The target is a post-transcriptional regulator from Bacillaceae.

Target sequence: METRHVQDWKTSVDRVIVSKAEELQTYGYDEASPKMVWECLLAKVWKDQRELRLYQVVEDILHLDGHVFMSYLSNQNYQDNDDLMASILGVTHSQDTIN

Starting minibinder: MSKEKEEKLREIFKKLMRKGFPNLPEDEILYKELFEILLVEAKVFGEERLEEVAEEVFERRYGELSEEEKKAFKEFAKELIKAIKEVKKQ

A model of the two together, with the target as the first chain:
């Protein structure tokens, strides 16, 4: 009864999506955005089930693992995986620019 | 709701969790996630379903509730609803 497609809940959970993106940025995922978080959830978490209750959607957003998120980003064709992983892990603490 | 009011409610939520579930560590991720879930639920549907939602979230993580746990969530929800209504009046 209270289940809806996750897209129908999106406006109700927009603040949670933003908060999650900010949390991921705090852990070193500087490229995290609300759009990326939502797309990651659709692709990796809600691939097989998109009819959920409101609290389940909120829970899934909050529980999104940084490793799942990073795996999703690594599969995007426009990112250099080595440079991205080095930045996230903090192995480039020096102010050197990678050419 | 203002960020200041949300922080006040978060501290009340933590106190209610310690009272109702004294054996659950405060650094357990449930402390953070349950509050956010209940806040969204209250904004969208109002406060009358908060007990049900809290119980369902807990069951998904820790398994079927004992009668003692059900009683604890009933008191927890009653006090949390009261706190939400008080904050809204300010």
């Amino acid at each position: 009864m209270e289940t809806r497609h996750v897209q129908d809940w999106k406006t109700s959970v927009d603040r949670v999506i933003v908060s999650k993106a900010e949390e991921l940025q705090t852990y070193g995922y500087d490229e995290a955005s609300p759009k990326m978080v939502w797309e990651c959830l659709l692709a990796k978490v809600w691939k097989d089930q998109r009819e959920l209750r409101l609290y389940q959607v909120v829970e899934d957003i909050l529980h999104l693992d940084g490793h799942v998120f990073m795996s999703y980003l690594s599969n995007q064709n426009y990112q250099d995986n080595d440079d991205l992983m080095a930045s996230i892990l903090g192995v480039t603490h020096s102010q050197d620019t990678i050419n | 709701m203002s960020k200041e009011k949300e922080e006040k409610l978060r501290e009340i939520f933590k106190k209610l969790m310690r009272k109702g579930f004294p054996n659950l560590p405060e650094d357990e991720i449930l402390y953070k996630e349950l509050f956010e879930i209940l806040l969204v639920e209250a904004k969208v549907f109002g406060e009358e379903r908060l007990e049900e939602v809290a119980e369902e979230v807990f069951e998904r993580r820790y398994g079927e509730l004992s009668e003692e746990e059900k009683k604890a969530f009933k008191e927890f929800a009653k006090e949390l609803i009261k706190a939400i209504k008080e904050v809204k009046k300010q």

All structures and binding outcomes here are computed, and none has been measured.

## Variant 1

Binder F45 lies against target W9 and L54, while R60 rests on target Y55 and forms a salt bridge with E59. Binder E7 and R49 make no lasting contact. How does binding shift, if at all, with E7K, F45Y, R49A and R60Y?

It is predicted to shift upward, and this variant becomes the parent. Y45 meets target M1 and L54, Y60 spreads over Y55, Q56 and E59, A49 grazes M1, and K7 stays clear. Binder E41 now touches target L54 and hydrogen-bonds to the Y55 backbone, while binder V53 moves from Y55 to M1. Broader packing may outweigh the lost salt bridge, though no single replacement can be credited.

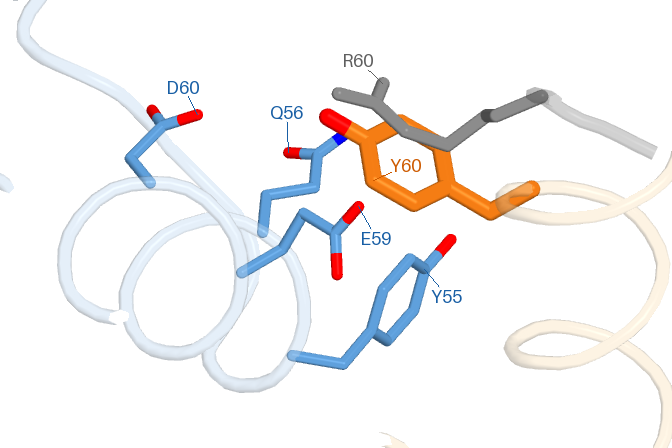
R60Y beside target Y55, Q56, E59 and D60, with the old side chain gray, the new one orange and target residues blue. These views use one predicted model apiece and draw its polar contacts as dashes; some don't hold up in repeat predictions, and the text doesn't count them.

## Variant 2

Binder E36 pairs with target R15 and touches L62, whereas binder E11 and K89 have no stable contact. Is binding preserved, improved or reduced following E11K, E36T and K89S?

Improved, by prediction, so these replacements join the parent. T36 keeps L62 but loses the salt bridge, and K11 and S89 remain off the interface. Threonine may suit the helix 2 position beside a leucine, but the contacts do not explain the gain.

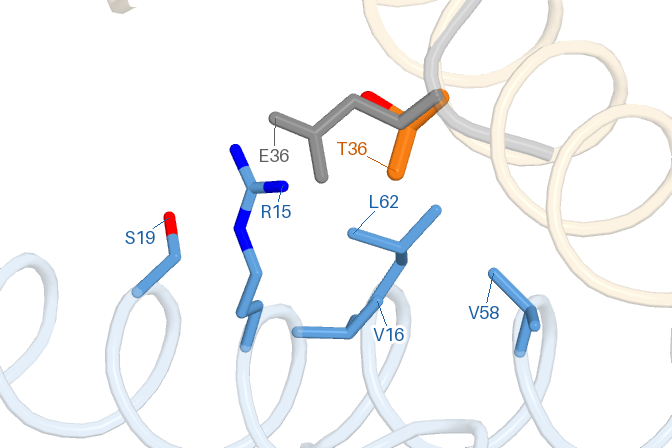
E36T near target R15, V16, S19, V58 and L62.

## Variant 3

Binder Y45 covers target M1 and L54, E56 pairs with target R53, and V57 touches target Y55. Do Y45R, E56L and V57H improve, impair or maintain binding?

They likely impair it severely, and the parent stays. No reliable bound arrangement emerges. Placing a charge and a polar ring against hydrophobic surfaces while removing a salt bridge could account for this.

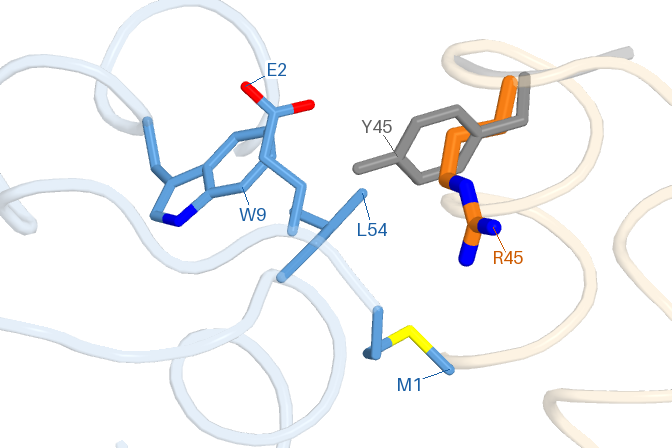
Y45R near target M1, E2, W9 and L54.

## Variant 4

Binder E33 touches target L62 and hydrogen-bonds to H63, A49 grazes target M1, and R61 pairs with target E59. Which way does binding move with E33Y, A49Y and R61K?

Downward in the model, so the parent is kept. Y33 lies against target L62 and H63 and hydrogen-bonds to the L62 backbone. Y49 hydrogen-bonds to target R53 and the M1 backbone, and K61 retains the salt bridge. Although the bond to H63 is gone, these plentiful contacts do not readily explain the decline.

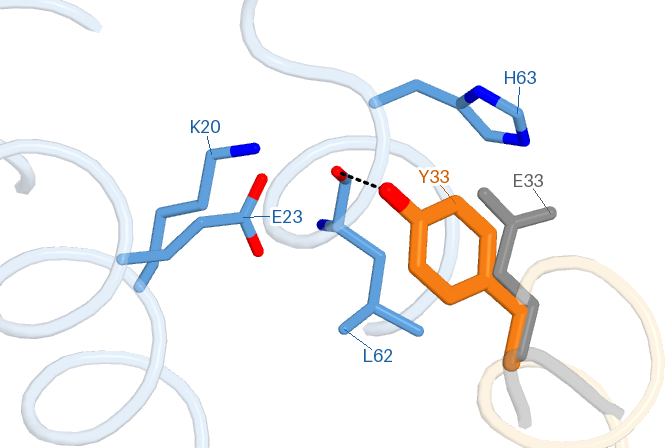
E33Y near target K20, E23, L62 and H63.

## Variant 5

On helix 2, binder V40 sits against target L54 and V58, and V44 against L54. Binder E56 pairs with target R53. Is binding preserved, improved or reduced after V40D, V44I and E56Y?

Predicted binding is greatly reduced, with no dependable placement of the binder, and the parent stands. Burying aspartate among hydrocarbon side chains is probably costly, and tyrosine cannot supply the charge that complements R53.

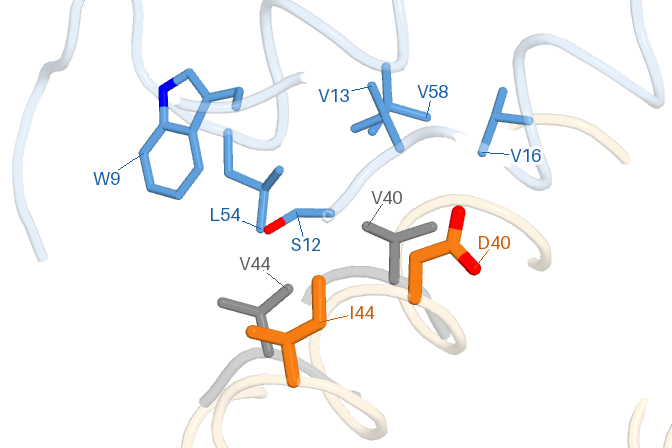
V40D and V44I laid onto the parent's pose, near target W9, S12, V13, V16, L54 and V58.

## Variant 6

Binder E6 forms a salt bridge with target R15. On helix 3, E52 grazes target M1, V53 rests on it, and V57 touches Y55. Would E6S, E52L, V53Y and V57I improve, impair or maintain binding?

They likely impair it greatly, and none is kept. S6 and L52 make no lasting contact, while Y53 and I57 retain their predecessors' partners. The lost R15 pairing is a plausible cause, perhaps alongside crowding by the larger side chains.

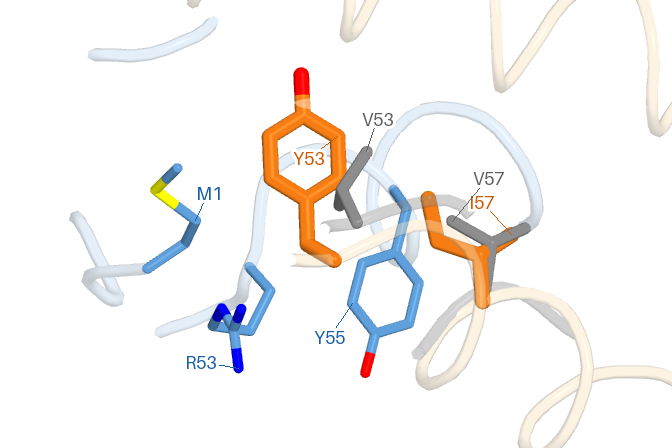
V53Y and V57I near target M1, R53 and Y55.

## Variant 7

Binder E33 contacts target L62 and H63, Y45 covers target M1 and L54, and R61 pairs with target E59. How does binding shift with E33L, Y45L and R61H?

The prediction falls steeply, leaving the parent in place. L33 touches target E59 and L62, L45 keeps M1 and L54, and H61 touches E59 without a salt bridge. The H63 hydrogen bond disappears, as does binder E6's pairing with target R15. Packing alone seems a poor substitute for these polar links.

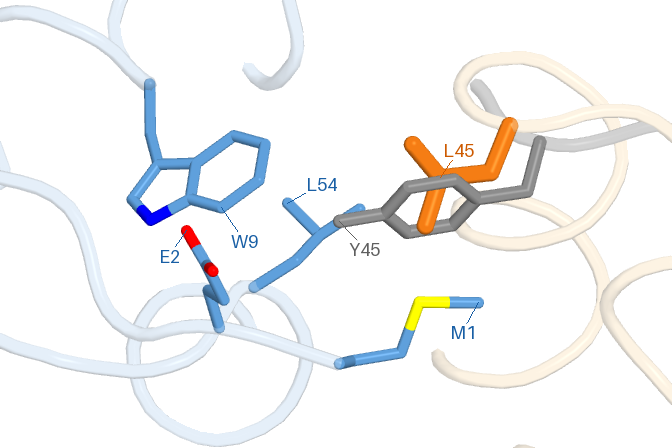
Y45L near target M1, E2, W9 and L54.

## Variant 8

Binder Y60 spans target Y55, Q56 and E59, and R61 pairs with E59. Binder E33 meets target L62 and H63, and Y45 meets M1 and L54. Is binding preserved, improved or reduced following E33S, Y45H, Y60R and R61H?

Reduced, as computed, so the parent remains. S33 scarcely reaches its partners, and H45 keeps only L54. R60 touches Y55 and takes over the E59 salt bridge, while H61 hydrogen-bonds to E59. Preserving that charge pair apparently does not offset thinner packing.

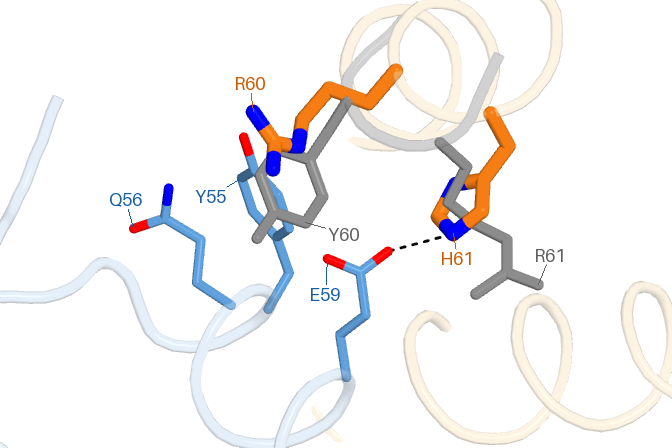
Y60R and R61H near target Y55, Q56 and E59.

## Variant 9

Binder E33 hydrogen-bonds to target H63 beside L62, Y45 rests on target M1 and L54, and R61 pairs with target E59. Do E33Q, Y45F and R61T improve, impair or maintain binding?

They likely impair it and are dropped. Q33 keeps the same contacts, and F45 adds target W9, but T61 only brushes E59. The missing salt bridge is the clearest suspect, although the charge at 33 or the hydroxyl at 45 could also matter.

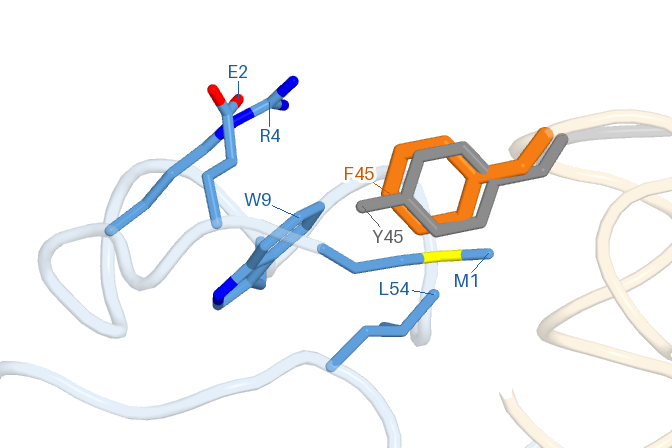
Y45F near target M1, E2, R4, W9 and L54.

## Variant 10

Binder E6 and E56 pair with target R15 and R53 respectively. Binder E33 hydrogen-bonds to target H63, and E41 to the Y55 backbone. What happens to binding with E6D, E33K, E41D and E56L?

It shifts far downward in the prediction, and the parent is retained. All these polar links vanish, though K33 still touches target L62 and H63, D41 touches L54 and Y55, and L56 grazes M1. Aspartate keeps glutamate's charge but is one carbon shorter, so reach probably matters at 6 and 41.

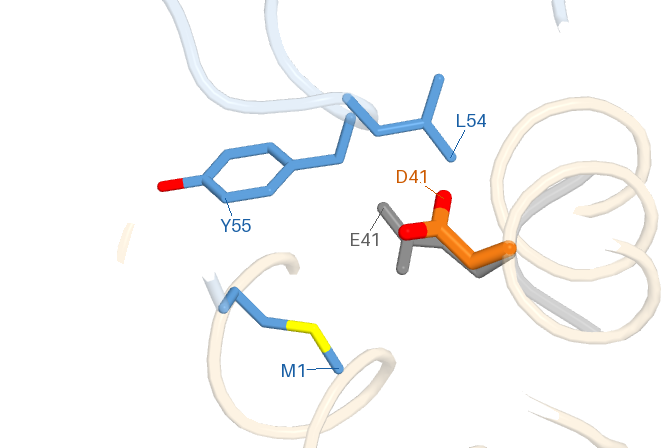
E41D near target M1, L54 and Y55.

## Variant 11

The binder's own M1 grazes target R15, with which E6 pairs. Binder V40 lies against target L54 and V58, and E56 pairs with target R53. Is binding preserved, improved or reduced after M1V, E6Q, V40I and E56K?

Sharply reduced in the model, so the parent stays. V1 and Q6 lose contact, while I40 keeps both partners. K56 touches target Y55 but brings positive charge close to R53. Binder E52 now pairs with R53, apparently too little to offset the repulsion and the lost R15 bridge.

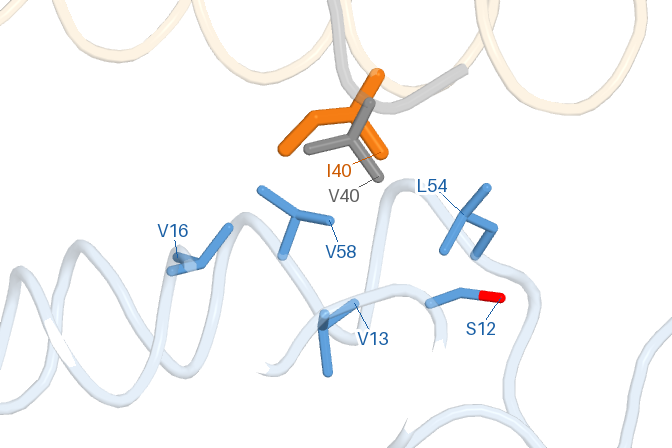
V40I near target S12, V13, V16, L54 and V58.

## Variant 12

Along helix 2, binder T36 touches target L62, V40 touches L54 and V58, and Y45 touches M1 and L54. Would T36I, V40T and Y45R improve, impair or maintain binding?

They likely impair it badly, and the parent is unchanged. I36 and T40 retain the old contacts, but R45 leaves L54 and only skims M1. Binder E41 also stops packing against target Y55. Losing the ring and placing a hydroxyl beside L54 may both poorly suit this hydrophobic patch.

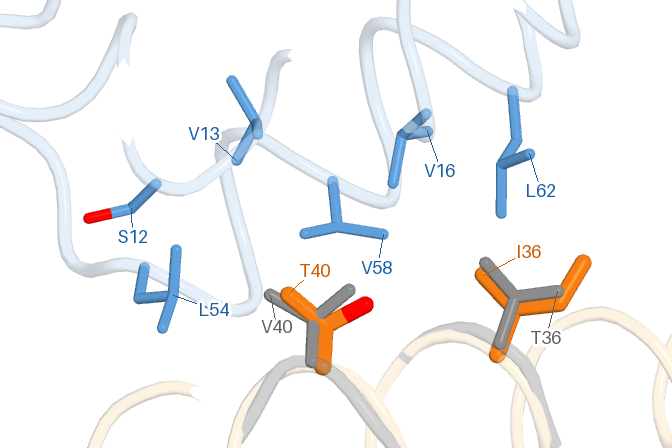
V40T and T36I near target S12, V13, V16, L54, V58 and L62.

## Variant 13

Binder E6 pairs with target R15 and R61 with target E59, while A49 and E52 brush target M1. How does binding shift with E6N, A49R, E52H and R61P?

Steeply downward, by prediction, and the variant is set aside. R49 lies against target M1, but N6, H52 and P61 make no stable contact. Binder Y60 leaves target Y55 and Q56 for H63. Beyond the lost salt bridges, proline may distort helix 3 because it lacks a backbone hydrogen-bond donor.

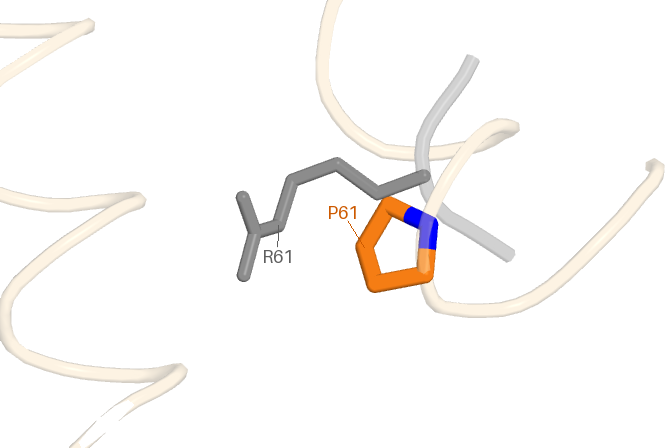
R61P with the old binder laid onto the new pose, and no target residue close enough to be drawn.

## Variant 14

Binder I37 sits against target Y55 and V58, E56 pairs with target R53, and Y60 spans target Y55, Q56 and E59. Is binding preserved, improved or reduced following I37A, E56S and Y60F?

Computed binding is much reduced, so the parent holds. A37 touches target V58 and E59 but loses Y55, and S56 touches Y55 without pairing with R53. Since F60 keeps tyrosine's partners, the smaller side chain at 37 and the missing charge at 56 seem likelier causes.

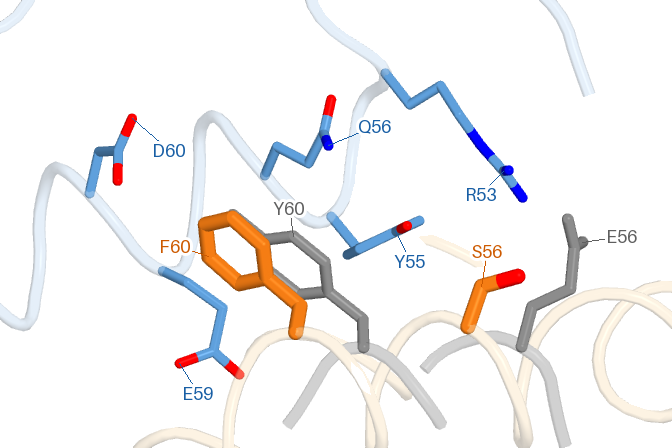
Y60F and E56S near target R53, Y55, Q56, E59 and D60.

## Variant 15

Binder E41 lies against target L54 and Y55 and hydrogen-bonds to the latter's backbone. Binder V53 touches target M1, and Y60 spans Y55, Q56 and E59. Do E41V, V53N and Y60T improve, impair or maintain binding?

They likely impair it, and the parent is kept. V41 and N53 touch only target M1, and T60 only Y55. Binder Y45 gains a hydrogen bond to target E2, and binder E56 one to Y55, but these seemingly cannot replace the backbone bond and the ring's coverage.

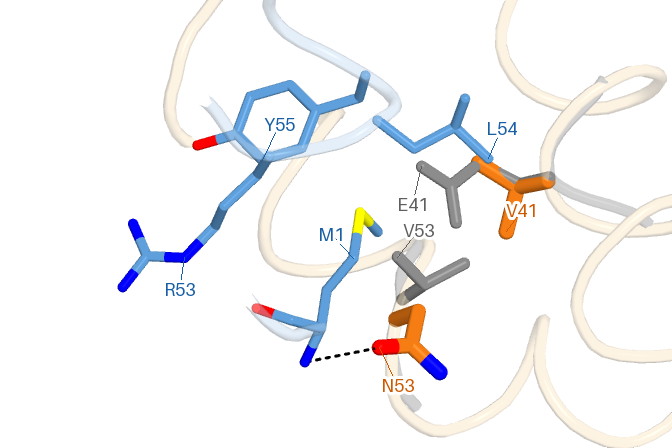
E41V and V53N near target M1, R53, L54 and Y55.

## Variant 16

Binder T36 touches target L62, and K43 sits near the similarly charged target R15. Binder Y60 covers target Y55, Q56 and E59, and R61 pairs with E59. Which way does binding move with T36L, K43A, Y60E and R61L?

It is predicted to move downward, leaving the parent in place. L36 keeps L62, and A43 removes the charge near R15. However, E60, while still touching Y55, puts negative charge beside E59, which L61 hardly reaches. Turning attraction into repulsion there probably outweighs any relief at R15.

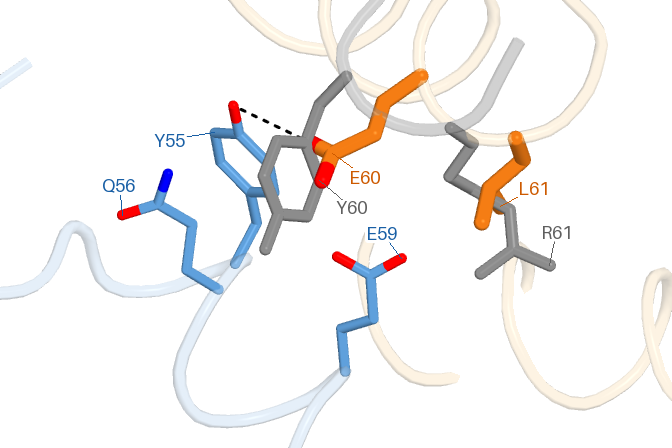
Y60E and R61L near target Y55, Q56 and E59.

## Variant 17

Binder E6 and E56 pair with target R15 and R53, while T36 and V44 touch target L62 and L54 respectively. Is binding preserved, improved or reduced after E6V, T36N, V44L and E56D?

Predicted binding is drastically reduced, and the parent stays. The model finds no convincing complex. Removing one acid and shortening another may break both arginine pairings, though altered packing along helix 2 could contribute.

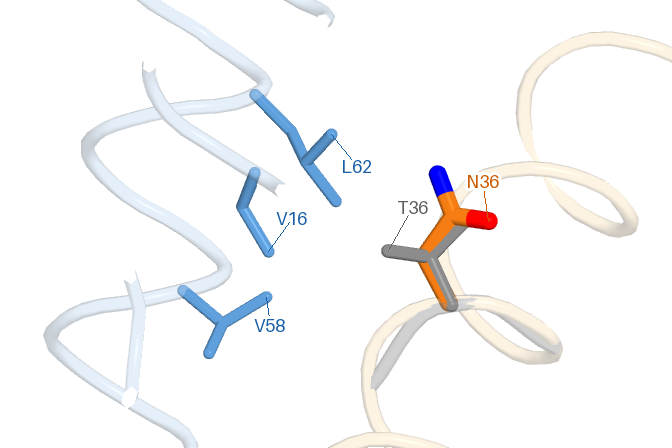
T36N laid onto the parent's pose, near target V16, V58 and L62.

## The resulting design

The best design is variant 2, carrying E7K, E11K, E36T, F45Y, R49A, R60Y and K89S. It is predicted to bind far better than the starting design, with a confidently modelled interface.

Final sequence: MSKEKEKKLRKIFKKLMRKGFPNLPEDEILYKELFTILLVEAKVYGEEALEEVAEEVFEYRYGELSEEEKKAFKEFAKELIKAIKEVKSQ

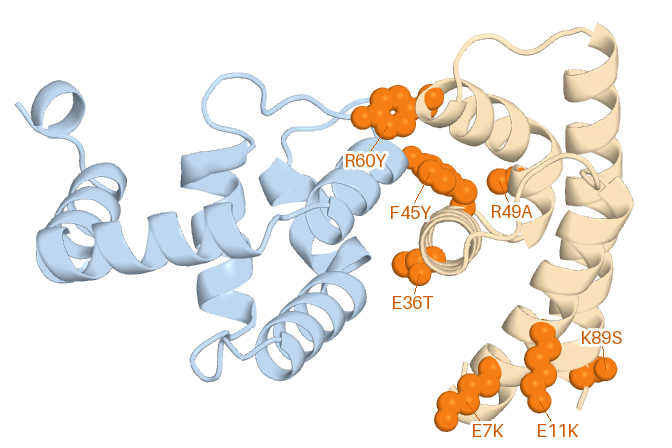
The whole final complex, with the target pale blue, the binder pale orange and side chains that differ from the start as orange spheres.

## What this target wants

Every variant combines replacements, so preferences at individual positions are inferences. The predictions favor a hydrophobic binder face against target L54, Y55 and V58, supplied by I37, V40, V44 and V57, with T36 beside target L62. They favor tyrosine at binder 45, over target M1 and L54, and at binder 60, across target Y55, Q56 and E59.

Around this core, they favor long, complementary side chains: binder E6 for target R15, E56 for target R53, and R61 for target E59. Binder E33 and E41 add hydrogen bonds to target H63 and the Y55 backbone. Every variant replacing binder E6, V40 or E56 fares far worse in the model.

The predictions argue against shortening or neutralizing these glutamates, placing polar groups at binder 40, arginine at 45 or proline at 61, and setting like charges beside target R53 or E59. Extra contacts alone do not guarantee better predicted binding.